The starting design is an antibody Fv modelled against a bacterial DUF1883 domain-containing protein, where it sits across the target's N-terminus, a glycine-rich loop and the strand that follows that loop. All structures and binding changes described here are computational predictions, and none is an experimental observation.

The target sequence is: MQHIHAREWLDAGNRVRVDCDHQCNVLVMDDHNYSLYRRGQSFRHFGGFFKRLPAVVSVPNGGNWNTVIDLGGGRANIRYAINYLN

The starting Fv is: VH: QVQLVESGGGVVRPGRSLRLSCAASGFTVSDYQMNWVRQAPGKGLEWVAYISSVWNVKYYRDSVKGRFTISRDDSKNTLYLQMNSLRTEDTAVYYCARDSLVITPDGFAYFVMDVWGLGTTVTVSS VL: DIVMTQSPLSLSVTPGEPASISCRSSQSLLKNKVYNLLDWYLQKPGHSPQLLIYLASNRFSGVPDRFSGSGSGTEYTLKISRVEAEDVGVYYCMQNEDEKQTFGQGTKLEIK

Numbering is sequential along each chain, and antibody residues are marked VH or VL. CDR-H3 lies along the target strand, with VH G107 and VH A109 making backbone-to-backbone hydrogen bonds to target Y80 and I78, respectively. CDR-H2 covers target G72 and G73 in the loop, while CDR-H1 rests against target Q2. Target R75 is held by both chains, forming a salt bridge with VH D99 and hydrogen bonds with VH N35, VL Q101 and the backbone of VL E99. Each round applies substitutions chosen by a script to the current lead, which is initially this design.

In the first round, VH I103→E + VH D106→K is predicted to be severely harmful. In the lead, the isoleucine lies against target Y80 and the aspartate's backbone hydrogen-bonds to target R79. The variant cannot be placed reliably on the target. A carboxylate may suit the aromatic surface poorly, and a lysine may be repelled by the arginine, but the two effects cannot be separated.

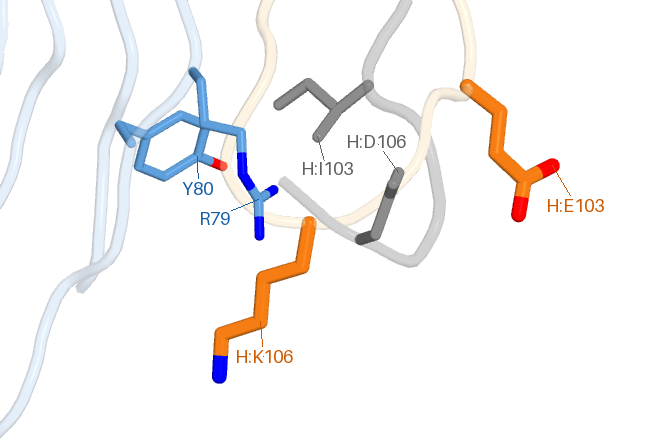
VH I103→E + VH D106→K is laid onto the lead's pose near target R79 and Y80, with old side chains gray, new ones orange and target residues blue. Throughout, dashed lines are the polar contacts of just the one model drawn; the text follows the consensus of the predictions, so the two can differ.

VH V57→G scores about level with the current lead. The valine rests on target G73, which glycine hardly reaches. The hydrogen bond from VH Y50 to the backbone of that target residue also disappears, and VH Q33 shifts from target Q2 to R75. The valine's contact therefore seems to contribute little.

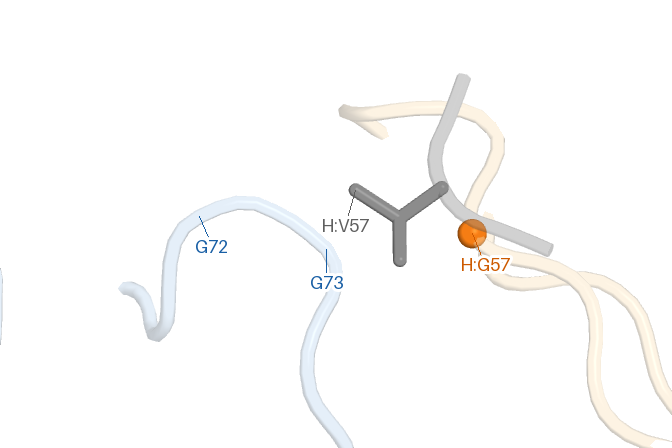
VH V57→G is shown beside target G72 and G73.

At the same position, VH V57→T is predicted to be harmless. Threonine, branched like valine, keeps the contact with target G73 and adds a hydrogen bond to the backbone of target G72. That bond brings no evident gain, perhaps because it merely replaces one with water, and the lead keeps its valine.

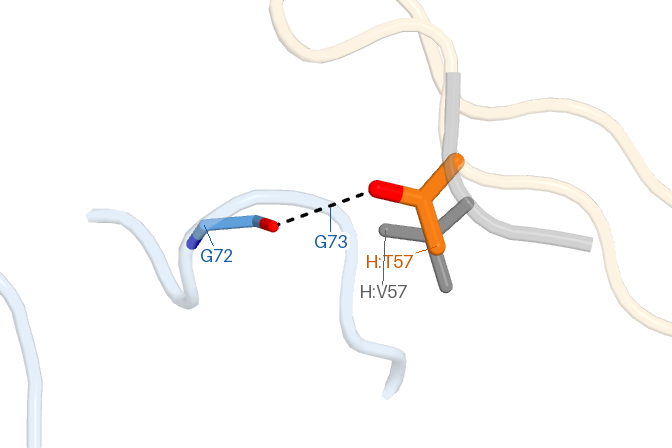
VH V57→T is shown against target loop residues G72 and G73.

Predicted affinity decreases with VH A109→Q. Alanine fits its methyl group against target I4 and Y80 while its backbone pairs with target I78. No dependable pose emerges for glutamine. A longer, polar side chain probably fits badly into this hydrophobic spot, where the two backbones must stay close.

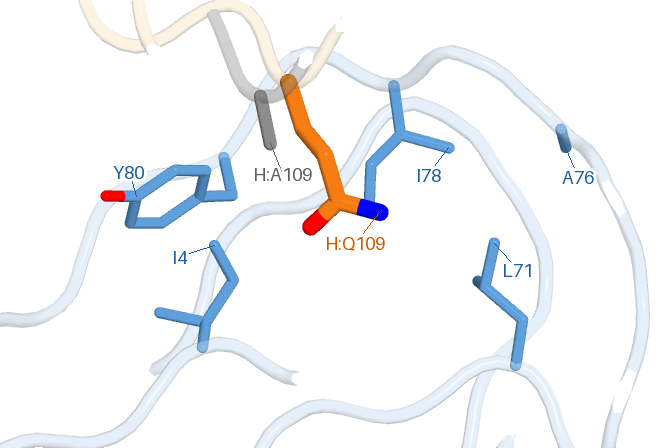
VH A109→Q is shown among target I4, L71, A76, I78 and Y80.

The next round, VH W55→N + VL K31→Y, scores far below the current lead. The tryptophan spreads over target D70, G72 and G73 and hydrogen-bonds to the aspartate, whereas the lysine only grazes target D21 and N77. The variant's placement is uncertain. Losing a broad ring over the exposed glycine backbone is a plausible cause, although the bulky new tyrosine may also contribute.

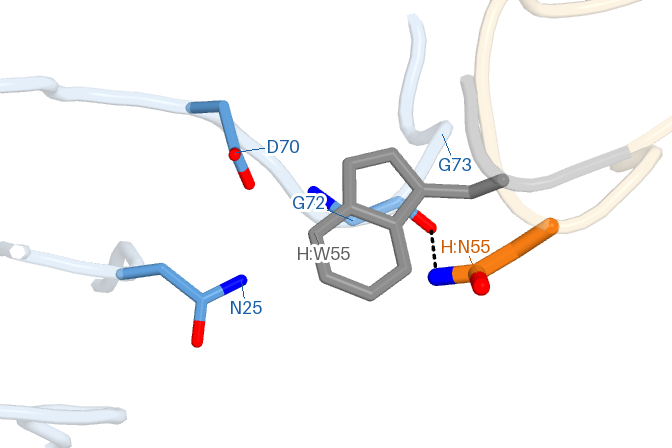
VH W55→N is shown with target N25, D70, G72 and G73.

VH D106→G leaves predicted binding essentially unchanged and is not retained. The hydrogen bond to target R79 comes from the main chain, so glycine makes it just as aspartate does. The acidic side chain appears dispensable, which suggests that its removal alone does not explain the first round.

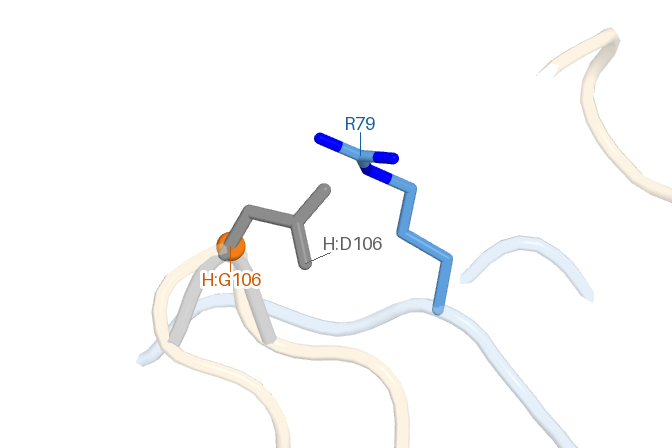
VH D106→G is shown next to target R79.

VH Q33→N + VL E99→I is predicted to improve binding, and the pair enters the current lead. The shorter amide stays against target Q2 and now hydrogen-bonds to it. Isoleucine keeps the glutamate's packing against target R75, although the backbone hydrogen bond from this position is lost. Elsewhere, VH L101 meets target H3, the backbone of VH F111 bonds to target R75, and VL K31 forms a salt bridge with target D21. The gain may reflect this broader settling of the interface and cannot be assigned to either substitution.

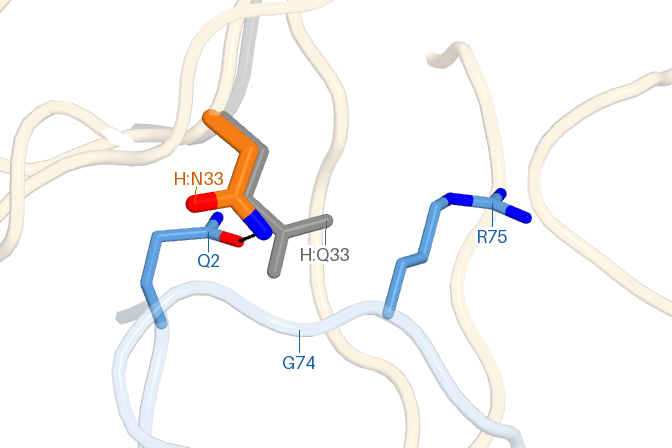
VH Q33→N is shown with target Q2, G74 and R75.

On this new background, VH D99→N is predicted to weaken binding. Aspartate pairs with the charge of target R75 and bonds through its backbone to target Q2. Asparagine keeps no persistent contact, and the Fv adopts a different pose. Since the two side chains are nearly the same size, the negative charge is probably what secures this arrangement.

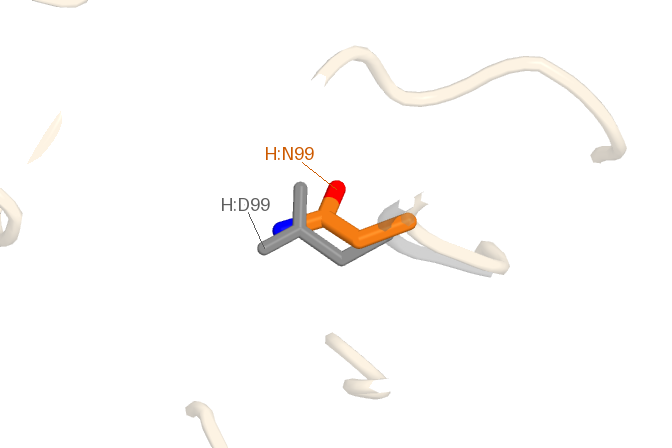
VH D99→N is shown with the previous binder laid onto the variant's pose.

With VH F111→W, predicted affinity increases greatly, and the variant becomes the current lead. Phenylalanine lies against target R75, with backbone hydrogen bonds to target R75 and N77. Tryptophan preserves all of this, reaches target Q2 and hydrogen-bonds to the backbone of target A76. The indole probably succeeds by offering both a larger surface and an NH donor, which phenylalanine's ring lacks. Nearby, VH L101 engages target Q2 as VH N33 ceases to pack there, and the backbone of VL E97 bonds to target R75.

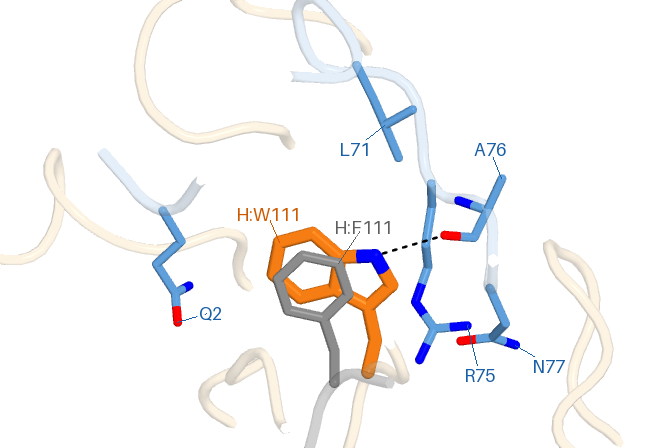
VH F111→W is shown among target Q2, L71, R75, A76 and N77.

VH G107→V is predicted to impair binding severely. Glycine pairs its backbone with that of target Y80, and the valine variant has no trustworthy pose. A branched side chain may crowd the strand or forbid a backbone conformation that glycine adopts easily.

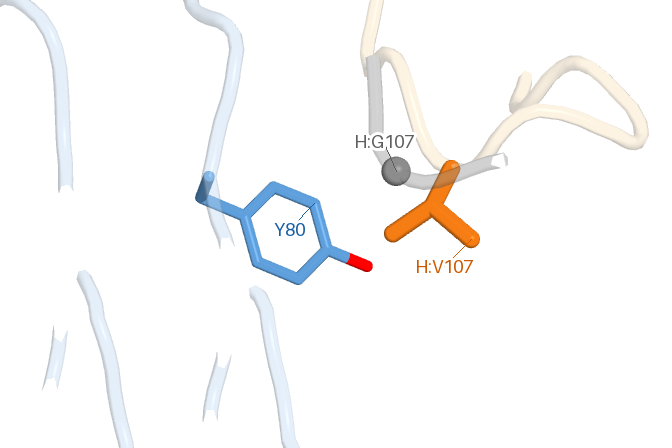
VH G107→V is laid onto the lead's pose beside target Y80.

In the following round, VL N32→E scores about the same as the current lead and is set aside. Asparagine hydrogen-bonds to target D21 and leans on target R79. Glutamate keeps the latter contact and adds a salt bridge to the arginine, but it also brings its negative charge close to the aspartate. Attraction and repulsion plausibly cancel.

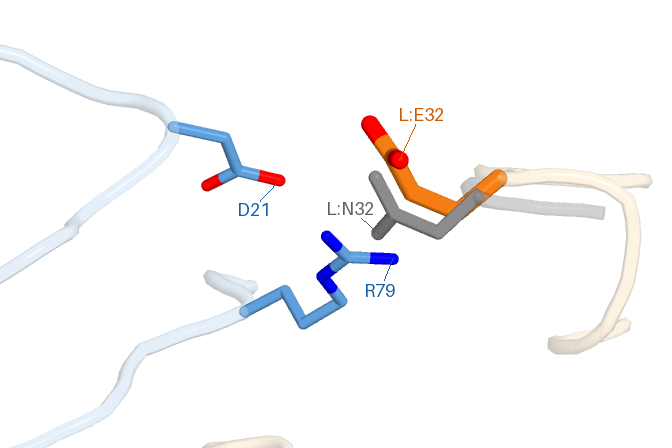
VL N32→E is shown with target D21 and R79.

Predicted affinity decreases sharply with VH W55→F + VH S100→N. Phenylalanine still covers target G72 and G73 but loses the contact that tryptophan makes with target M1 in this lead. Asparagine hydrogen-bonds to target Q2, which serine scarcely reaches, yet VH L101 no longer packs there, and contacts around target R75 and R79 are reshuffled. Either the smaller ring or a disturbance near the target's N-terminus could be responsible.

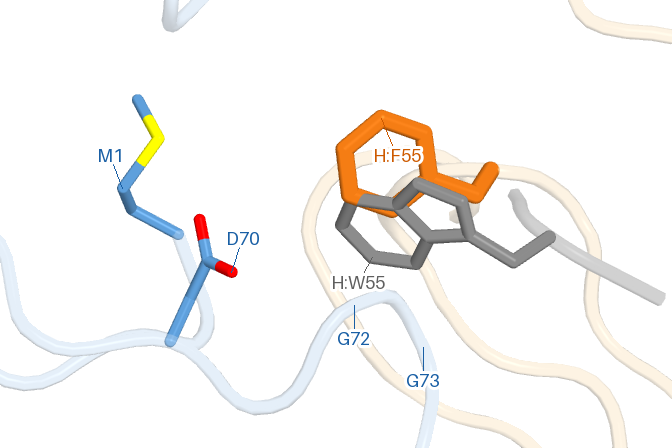
VH W55→F is shown with target M1, D70, G72 and G73.

VH F108→V is predicted to be very harmful. The phenyl ring extends over target N77, I78 and R79, and with valine the complex cannot be modelled with confidence. Valine is also hydrophobic, but it is probably too short to cover this stretch of strand.

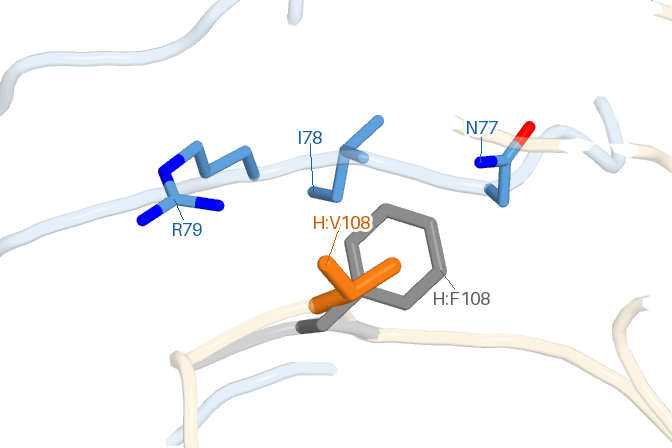
VH F108→V is shown along target N77, I78 and R79.

The pair VH V57→T + VL N96→A scores far below the current lead. Threonine rests on target G73 as valine does. Alanine retains the backbone hydrogen bond to target N77 but loses asparagine's bond to target R75. Among other shifts, VH Y50 and VH L101 lose their hydrogen bonds to target G73 and Q2, respectively. Because threonine alone is tolerated in the starting design, suspicion falls on the alanine, although it is not tested separately.

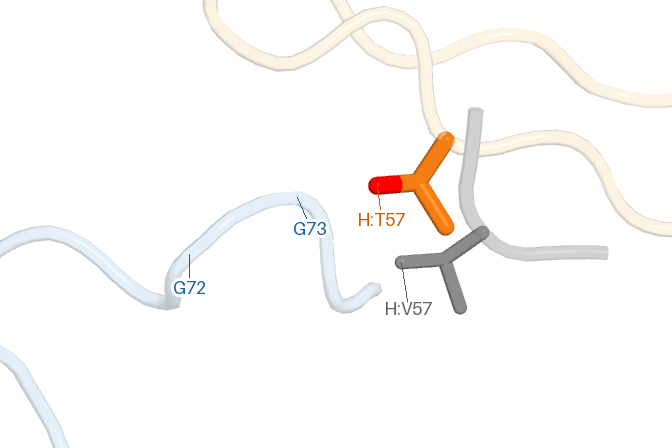
VH V57→T is shown near target G72 and G73.

VH V29→F is predicted to strengthen binding and is carried forward. Neither residue makes a lasting contact with the target, and the changes elsewhere are losses: VH W55 leaves target G73, and VL E97 gives up its bond to target R75. The contacts do not explain the gain. Phenylalanine is common at this position in antibodies and may support CDR-H1 from within.

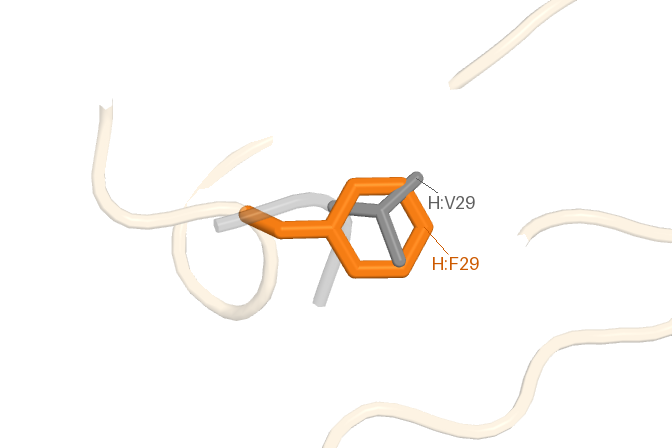
VH V29→F is shown with no target residue close enough to be drawn.

VH S52→T + VH Y110→T is predicted to weaken binding greatly. The first threonine extends serine's contact with target G73 to G74, while the second replaces aromatic packing on target N77 with a hydrogen bond. New contacts appear at target M1 and N77, but VH Y50 and VH V57 lose their hold on target G73, and VH W111 loses its backbone bond to target N77. Crowding at the loop, removal of the ring, or both may account for the decline.

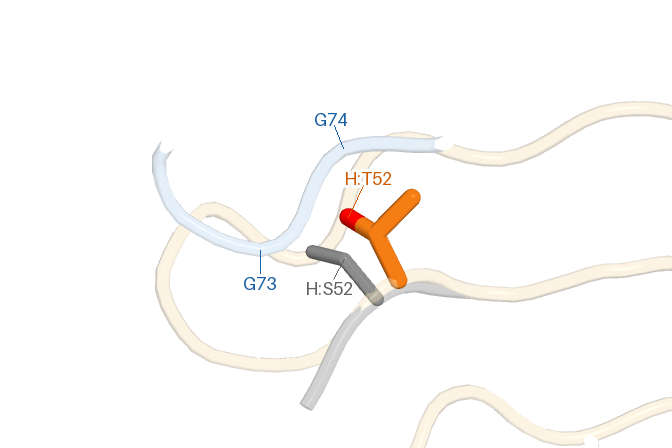
VH S52→T is shown beside target G73 and G74.

The best design of the series carries VH V29→F + VH Q33→N + VH F111→W + VL E99→I. It scores far above the starting design, and its interface is predicted with confidence. Its sequence is: VH: QVQLVESGGGVVRPGRSLRLSCAASGFTFSDYNMNWVRQAPGKGLEWVAYISSVWNVKYYRDSVKGRFTISRDDSKNTLYLQMNSLRTEDTAVYYCARDSLVITPDGFAYWVMDVWGLGTTVTVSS VL: DIVMTQSPLSLSVTPGEPASISCRSSQSLLKNKVYNLLDWYLQKPGHSPQLLIYLASNRFSGVPDRFSGSGSGTEYTLKISRVEAEDVGVYYCMQNEDIKQTFGQGTKLEIK

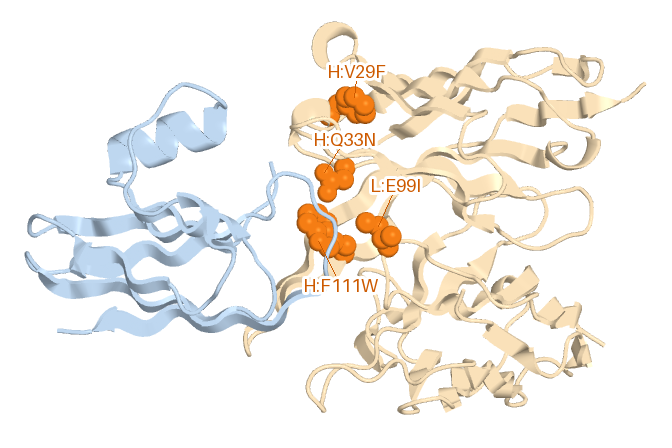
The whole final complex is shown with the target pale blue, the binder pale orange and the side chains that differ from the start as orange spheres.

Taken together, the predictions favor a binder whose CDR-H3 pairs closely with the target strand from N77 to Y80, using glycine at VH 107, a broad aromatic ring at VH 108 and a small nonpolar residue at VH 109. Around target R75 they favor a negative charge at VH 99 and tryptophan at VH 111, which spans the loop and the N-terminus while bonding to the target backbone. Phenylalanine is preferred at VH 29, away from the interface, and VH N33 and VL I99 are supported as a pair. On the less direct evidence of paired substitutions, they also favor keeping hydrophobic VH I103, aromatic VH W55 and VH Y110, small VH S52 and VH S100, and the amide of VL N96.

VH 57, VH 106 and VL 32 tolerate the single substitutions tried, without predicted benefit. The changes to avoid are adding bulk where the backbones pair, shrinking the ring that covers the strand, and neutralizing the acidic partner of target R75. An added hydrogen bond or salt bridge does not by itself raise predicted affinity, particularly when it comes with lost packing or a like charge nearby.